The target was HicA, the toxin of a Corynebacterium toxin-antitoxin system.

Target sequence: MTRGFPTCSYKKIERIVRKYAGDPLRCNGSHCTYESPLNGKRFTLPKRAKDFKTHTVRKILVKDLGLSVEQAIQEVS

Starting antibody Fv, numbered sequentially along each chain: VH: QVQLVQSGAEVKKPGASVKVSCKASGYTSTDYTVNWMRQAPGQGLEWMGWIDSQDLSTTYADKFQGRVTFTLDTSISTAYMELSRLRSDDTAVYYCARTEDDVDDDELTTIWGQGTLVTVSS VL: DVVMTQSPLSLPVTLGQPASISCRSSQSLSNTYFYAVVHWYLQKPGQSPQLLIYEVSYRASGVPDRFSGSGSGTDFTLKISRVEAEDVGVYYCMQDSVTPNTFGQGTKLEIK

A model of the two together, with the target as the first chain:
């Protein structure tokens, strides 16, 4: 079961990702790779002008970064 | 081109178990969910639960808890649903559906299998 | 469990005319902090269901722009701006906000 998230700008998502994962390991063009200390996963965050849809916000913050659903909602709210 | 192919129709007696397979082809993602639904003859859709490909965690609808098991063999891209202690009202077409998030394209895709008829009769 | 109530259950439509299908949940699926997660599916005669709209308002890939979704709280709507022959089938909403996921009863769309 999934709980809905708001849409979110790249800038806000990047701020949240950096808060937990720090600076990116590397960037290649518009894609920066992070490593999350919460789950040990590496993932890429694509820079873009258009806000991310709700499912993508959830994927980045919960699945990739490793926040709990409750934490992720709190960060984007 | 992405495709889900389910195992063939089954006829079972009450009290038996059935295991339906759902094989994916044309996929490149390792981060997806597989949902299972069923549809009794002439009826609407019913959600049974899902399995997550990353941690293999499962969620079952309460009405099936204790009777259903989802598994996933990632090496052959095949999901399984096993339903035990069958009864006549389990007669239905069973569907798998695979959902993937594409962060780069900001798209969500869902593909359904063709369905597997399970008939439970004495 | 959240009950999703669709209306109408039977929807005869003249080709080229608009159609609207409502889905109402027994409890709110959204508030100031959470967006509703409601999907819409079409099951054409003799076929498996296919995703039309996900997360209330996003069209799935390949779905024509004559389909649109909207809603919040307890009220969700699928609209077809101009019905075509290929739109015949049974439409289902499903909420994905509260475990267990639950479908509406279905709306059978027919050309009259």
């Amino acid at each position: 079961m999934t709980r809905g998230f708001p849409t979110c700008s790249y800038k806000k998502i990047e701020r949240i990702v950096r808060k937990y994962a720090g600076d990116p390991l590397r960037c290649n063009g518009s894609h920066c790779t992070y490593e999350s200390p919460l789950n040990g996963k590496r993932f890429t965050l694509p820079k873009r002008a258009k806000d991310f849809k709700t499912h993508t916000v959830r994927k980045i913050l919960v699945k990739d970064l490793g926040l709990s659903v409750e934490q992720a909602i709190q960060e984007v709210s | 081109q992405v495709q889900l192919v389910q195992s063939g129709a089954e006829v079972k007696k009450p009290g038996a178990s059935v295991k339906v397979s759902c094989k994916a082809s044309g996929y490149t993602s390792t981060d997806y969910t597989v949902n299972w639904m069923r549809q009794a003859p002439g009826q609407g859709l019913e959600w049974m639960g899902w399995i997550d490909s990353q941690d293999l965690s499962t969620t079952y609808a309460d009405k099936f808890q204790g009777r259903v098991t989802f598994t996933l063999d990632t090496s052959i891209s095949t999901a399984y649903m096993e339903l035990s202690r069958l009864r006549s009202d389990d007669t239905a077409v069973y569907y798998c559906a695979r959902t993937e998030d594409d962060v780069d394209d900001d798209e969500l895709t869902t593909i359904w299998g063709q369905g597997t008829l399970v008939t439970v009769s004495s | 469990d959240v009950v999703m109530t669709q209306s109408p259950l039977s929807l005869p439509v003249t080709l080229g005319q608009p159609a609207s299908i409502s889905c109402r949940s027994s409890q709110s699926l959204s508030n100031t902090y959470f967006y509703a997660v409601v999907h819409w599916y079409l099951q054409k005669p003799g076929q498996s269901p296919q995703l039309l709209i996900y997360e209330v308002s996003y069209r799935a890939s390949g779905v024509p722009d004559r389909f649109s979704g909207s809603g919040s709280g307890t009220d969700f709507t699928l609209k077809i701006s101009r019905v075509e022959a290929e739109d015949v089938g049974v439409y289902y909403c499903m909420q994905d906000s509260v475990t267990p996921n639950t479908f509406g009863q279905g709306t059978k769309l027919e050309i009259k």

Every structure here was computed, and each outcome reflects a prediction about the interface, not a measured affinity.

## Step 1: heavy 107 and light 37

E to Y at heavy position 107 (CDR-H3), paired with V to A at light position 37 (CDR-L1), was computed to be unfavorable. Heavy E107 had only grazed target H55, as light V37 had target R3 and G4. The variant could not be placed reliably, and those marginal contacts did not explain why.

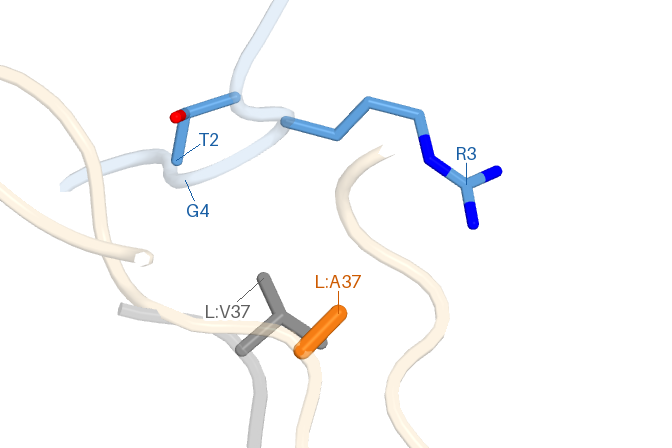
V to A at light position 37 near target T2, R3 and G4, with the old side chain gray, the new orange and target residues blue. In every panel, a dashed line is a polar contact in that particular model; the text counts only contacts that most of the models share.

## Step 2: heavy 106

With D to F at heavy position 106 (CDR-H3), predicted binding was weaker. The aspartate had nestled against target R48, F52 and K53, forming a salt bridge with R48 and hydrogen bonds with T56 and the K53 backbone. No dependable pose emerged, probably because a nonpolar ring could not satisfy these polar partners.

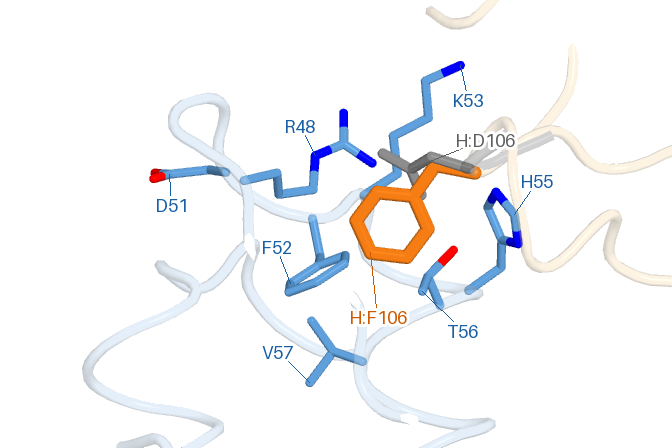
D to F at heavy position 106, overlaid on the earlier pose near target R48, F52, K53 and T56.

## Step 3: heavy 33

T to D at heavy position 33 (CDR-H1) left predicted binding essentially unchanged. Threonine had lacked a steady contact, whereas aspartate formed salt bridges with target R3 and K63. The cost of stripping water from these charges may have offset their attraction. The starting design remained the incumbent.

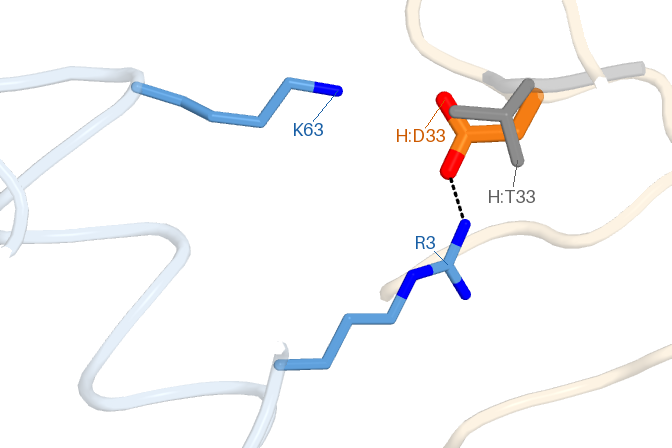
T to D at heavy position 33, with target R3 and K63.

## Step 4: heavy 50 and light 54

W to Y at heavy position 50 (CDR-H2), together with Y to E at light position 54 (framework), came out behind in the prediction. Heavy W50 had made no consistent contact, but light Y54 had hydrogen-bonded to target K53 and rested against target H55. Losing that ring was a plausible cause, although the pose was uncertain and neither substitution was tested alone.

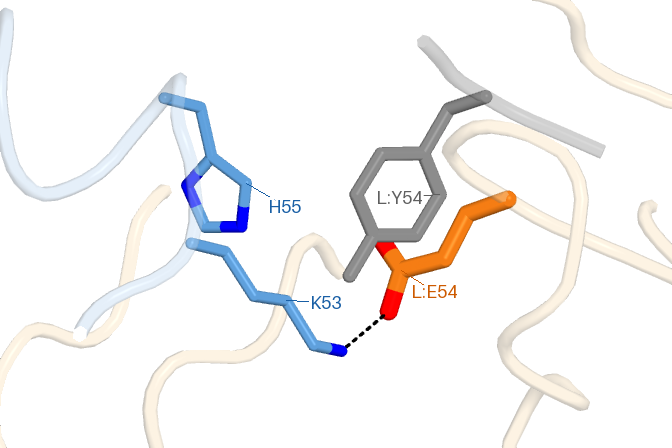
Y to E at light position 54, with target K53 and H55.

## Step 5: heavy 50

W to L at heavy position 50 was computed to be neutral. Neither side chain engaged the target steadily, suggesting that the large indole was dispensable. Light Y54 gained a hydrogen bond to target H55, but the incumbent stayed.

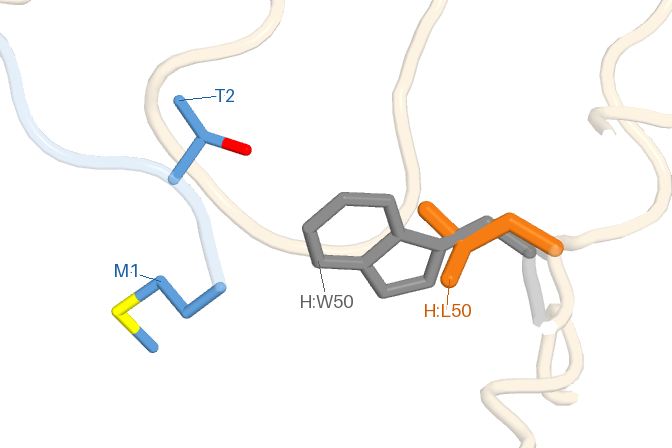
W to L at heavy position 50, with target M1 and T2.

## Step 6: heavy 106

D to W at heavy position 106 was computed to be unfavorable. The complex could not be modelled with confidence. Like phenylalanine, tryptophan probably brought too much bulk and no charge to pair with target R48.

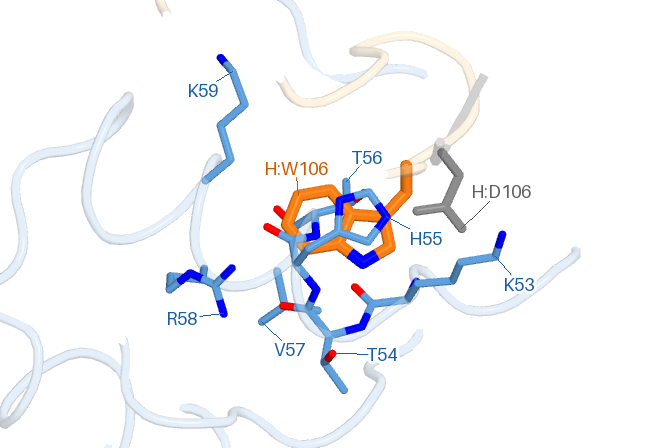
D to W at heavy position 106, overlaid on the earlier pose near target K53, H55 and T56.

## Step 7: light 55

After E to H at light position 55 (CDR-L2), predicted binding was weaker. Glutamate had lain against target H55, hydrogen-bonding to its backbone and to target T54. The variant had no reliable pose; a rigid imidazole presumably could not reproduce the carboxylate's bonding geometry.

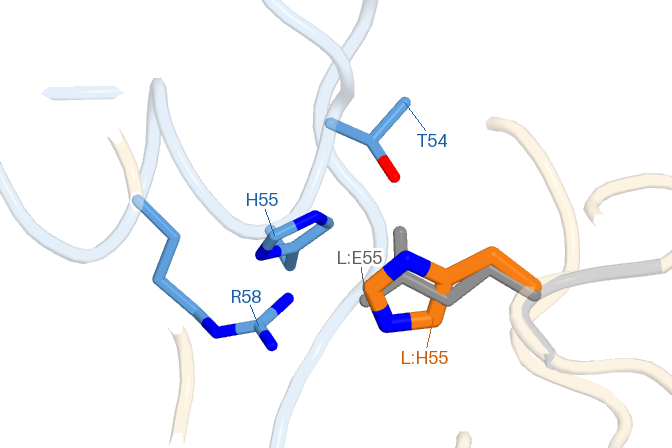
E to H at light position 55, overlaid on the earlier pose near target T54, H55 and R58.

## Step 8: heavy 54

Q to E at heavy position 54 (CDR-H2) came out level in the prediction and was not kept. A hydrogen bond to target K41 gave way to salt bridges with target K41 and K63. As in step 3, extra charge pairing in this region brought no evident benefit.

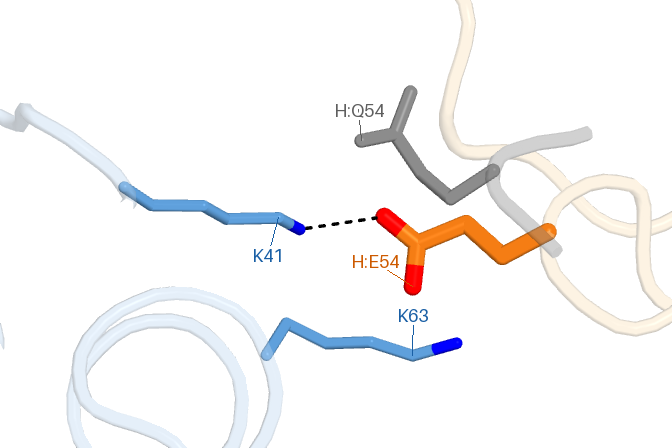
Q to E at heavy position 54, with target K41 and K63.

## Step 9: heavy 108

With L to Q at heavy position 108 (CDR-H3), predicted binding was much stronger, and the variant became the incumbent. Both residues lay against target H55, so the contact changes arose elsewhere. Heavy E107 gained a salt bridge with target K53, light Y54 a hydrogen bond to target H55, and light Y35 contact with target G4. Target H55 lost its packing with heavy D101 and its backbone hydrogen bond with light E55. An amide may have suited this polar neighborhood better than leucine, letting nearby residues settle.

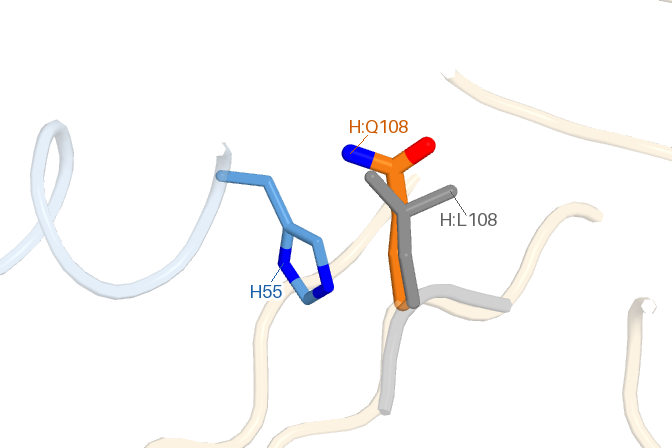
L to Q at heavy position 108, with target H55.

## Step 10: light 37

V to Y at light position 37 came out far behind in the prediction. In the incumbent, valine had sat against target T2. The variant's placement was uncertain, perhaps because there was too little room for a ring.

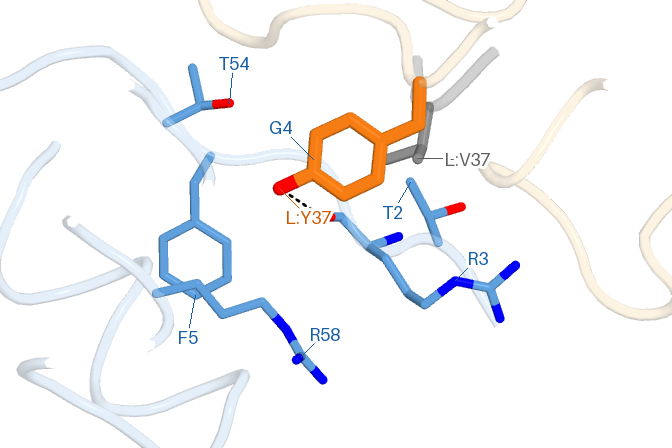
V to Y at light position 37, with target T2, R3, G4 and R58.

## Step 11: heavy 106

D to Y at heavy position 106 was computed to be strongly unfavorable. Again an aromatic residue yielded no trustworthy pose. Tyrosine's hydroxyl apparently could not replace the compact carboxylate between target R48, K53 and T56.

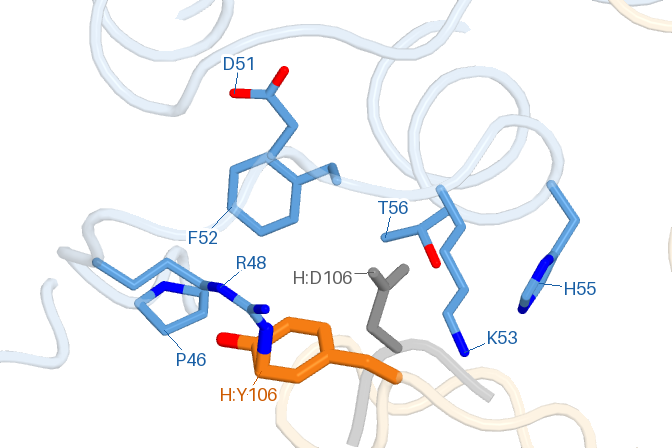
D to Y at heavy position 106, with target R48, F52, K53 and T56.

## Step 12: heavy 108 and light 34

Combining Q to H at heavy position 108 with F to Q at light position 34 (CDR-L1) made predicted binding much weaker. Heavy H108 scarcely reached target H55, and light Q34 gave up phenylalanine's packing against target R3 and I73. Heavy D52, Q54 and E107 also lost their polar links to target K63, K41 and K53, respectively. Either substitution could have been responsible.

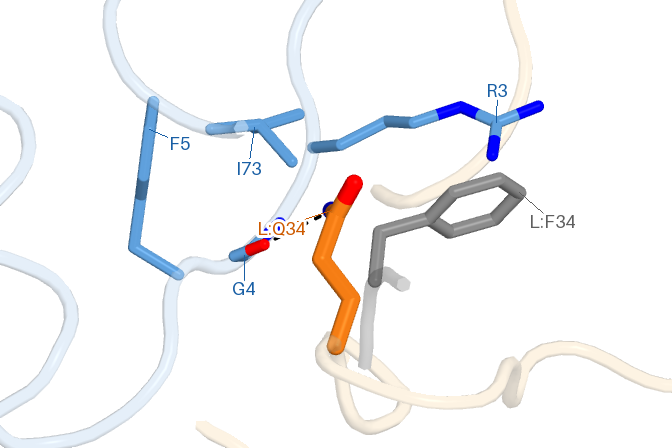
F to Q at light position 34, with target R3, G4, F5 and I73.

## Step 13: heavy 107

E to G at heavy position 107 came out far behind in the prediction. The salt bridge with target K53 disappeared, and glycine merely brushed target H55 and T56. Added loop flexibility may have compounded the loss of charge.

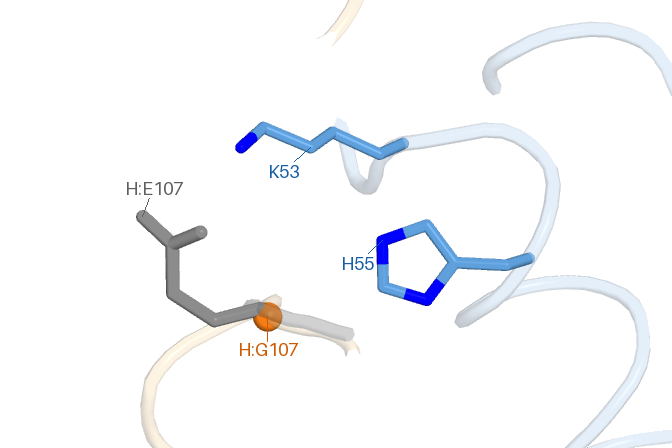
E to G at heavy position 107, with target K53 and H55.

## Step 14: heavy 103

V to T at heavy position 103 (CDR-H3) was computed to be highly unfavorable. Valine had fitted against target P46, T56, K59 and I60. Threonine kept most of this packing and hydrogen-bonded to K59, which lost its salt bridge with heavy D31. Light Y54 and Y58 also lost hydrogen bonds. Despite its similar shape, threonine probably placed a hydroxyl where a methyl group was preferred.

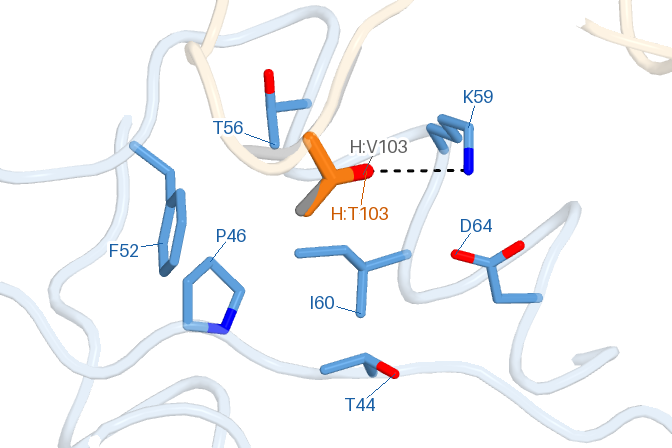
V to T at heavy position 103, with target P46, T56, K59 and I60.

## Step 15: light 34

After F to E at light position 34, predicted binding was much weaker. Glutamate still touched target I73 but no longer R3, and light Y58 lost its hold on target T54. This site seemed to favor a broad nonpolar surface over an acid, despite the nearby arginine.

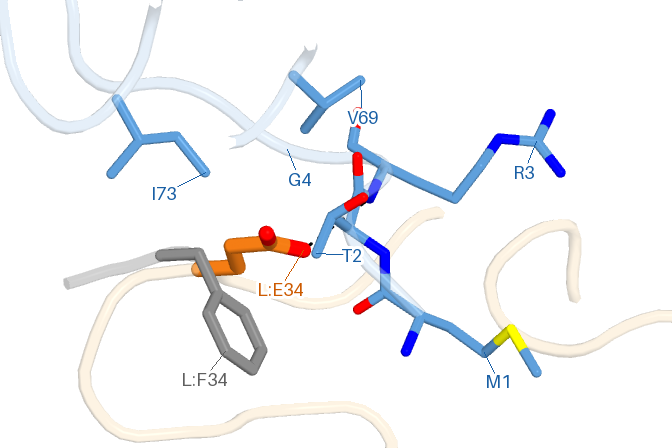
F to E at light position 34, with target R3, V69 and I73.

## Step 16: light 33 and 96

Y to V at light position 33 (CDR-L1) and D to E at light position 96 (CDR-L3) together came out ahead in the prediction, and both were carried forward. Valine packed against target I73, which tyrosine had only skimmed. Glutamate preserved aspartate's hydrogen bond to target T2, adding packing and a backbone-to-backbone hydrogen bond there. Heavy D101 also regained its packing with target H55. A closer fit at either substituted site could have explained the gain.

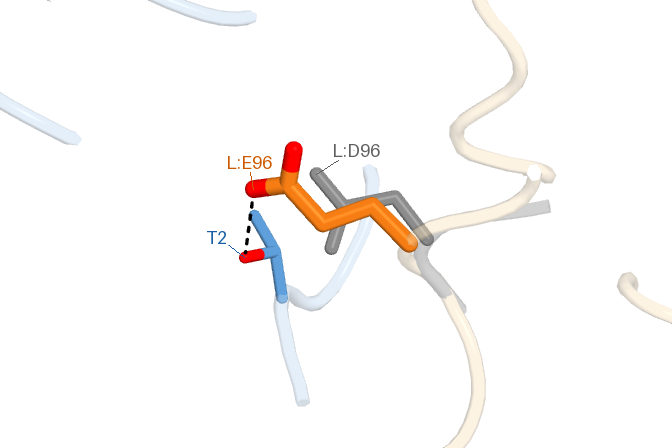
D to E at light position 96, with target T2.

## Step 17: heavy 106 and light 97

D to Y at heavy position 106, with S to T at light position 97 (CDR-L3), was computed to be strongly unfavorable. Serine had hardly reached target M1 and T2, and the variant's pose was unresolved. Step 11 suggested that losing the aspartate's polar network was enough, leaving threonine's effect unknown.

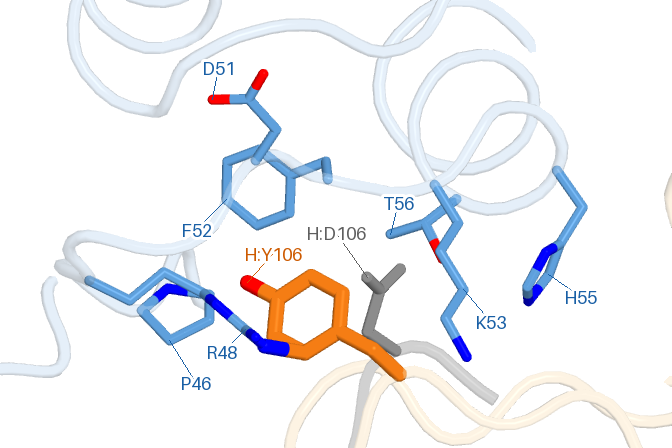
D to Y at heavy position 106, with target P46, R48, K53 and T56.

## Step 18: heavy 104

With D to E at heavy position 104 (CDR-H3), predicted binding was stronger, giving a new incumbent. Glutamate retained the hydrogen bond to target H31 and also packed against it. The extra methylene probably improved the fit, although heavy D101 again lost its packing with target H55.

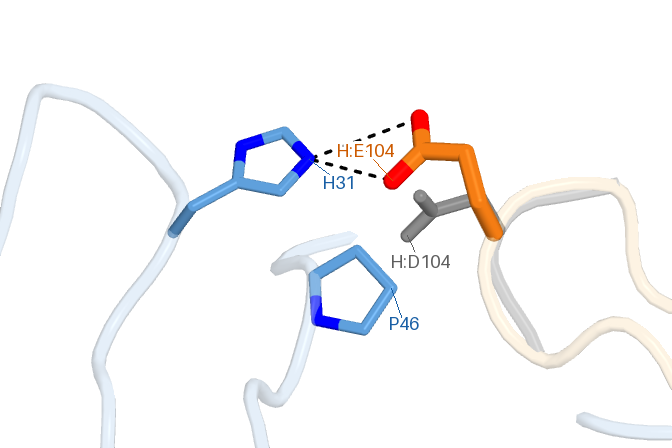
D to E at heavy position 104, with target H31 and P46.

## What the predictions favored

The best design carried heavy E104 and Q108 with light V33 and E96. Its interface was modelled confidently, and its predicted binding was much stronger than the starting design's.

Final sequence: VH: QVQLVQSGAEVKKPGASVKVSCKASGYTSTDYTVNWMRQAPGQGLEWMGWIDSQDLSTTYADKFQGRVTFTLDTSISTAYMELSRLRSDDTAVYYCARTEDDVEDDEQTTIWGQGTLVTVSS VL: DVVMTQSPLSLPVTLGQPASISCRSSQSLSNTVFYAVVHWYLQKPGQSPQLLIYEVSYRASGVPDRFSGSGSGTDFTLKISRVEAEDVGVYYCMQESVTPNTFGQGTKLEIK

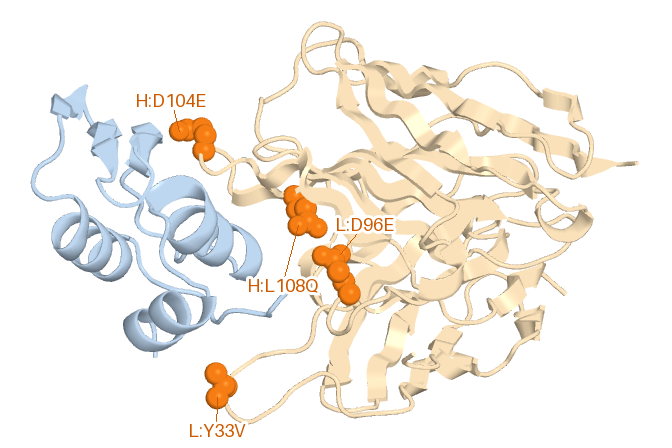
The final complex, with the target pale blue, the binder pale orange and side chains differing from the start as orange spheres.

The predictions favored an acidic CDR-H3 against this basic surface: heavy D106 at target R48, heavy E107 at target K53 and heavy E104 at target H31. Alongside these, they preferred nonpolar heavy V103 against target P46 and I60, and polar heavy Q108 against target H55. On the light chain, they favored aromatic F34 near target R3 and I73, compact V37 at target T2, and a carboxylate at position 55 beside target T54 and R58. Support for light V33, Y54 and E96 came only from paired substitutions.

The changes to avoid were aromatic residues at heavy 106, glycine at heavy 107, a hydroxyl at heavy 103, an acid at light 34, bulk at light 37 and histidine at light 55. Extra acids near target K63, already paired with heavy D31 and D52, offered no predicted advantage.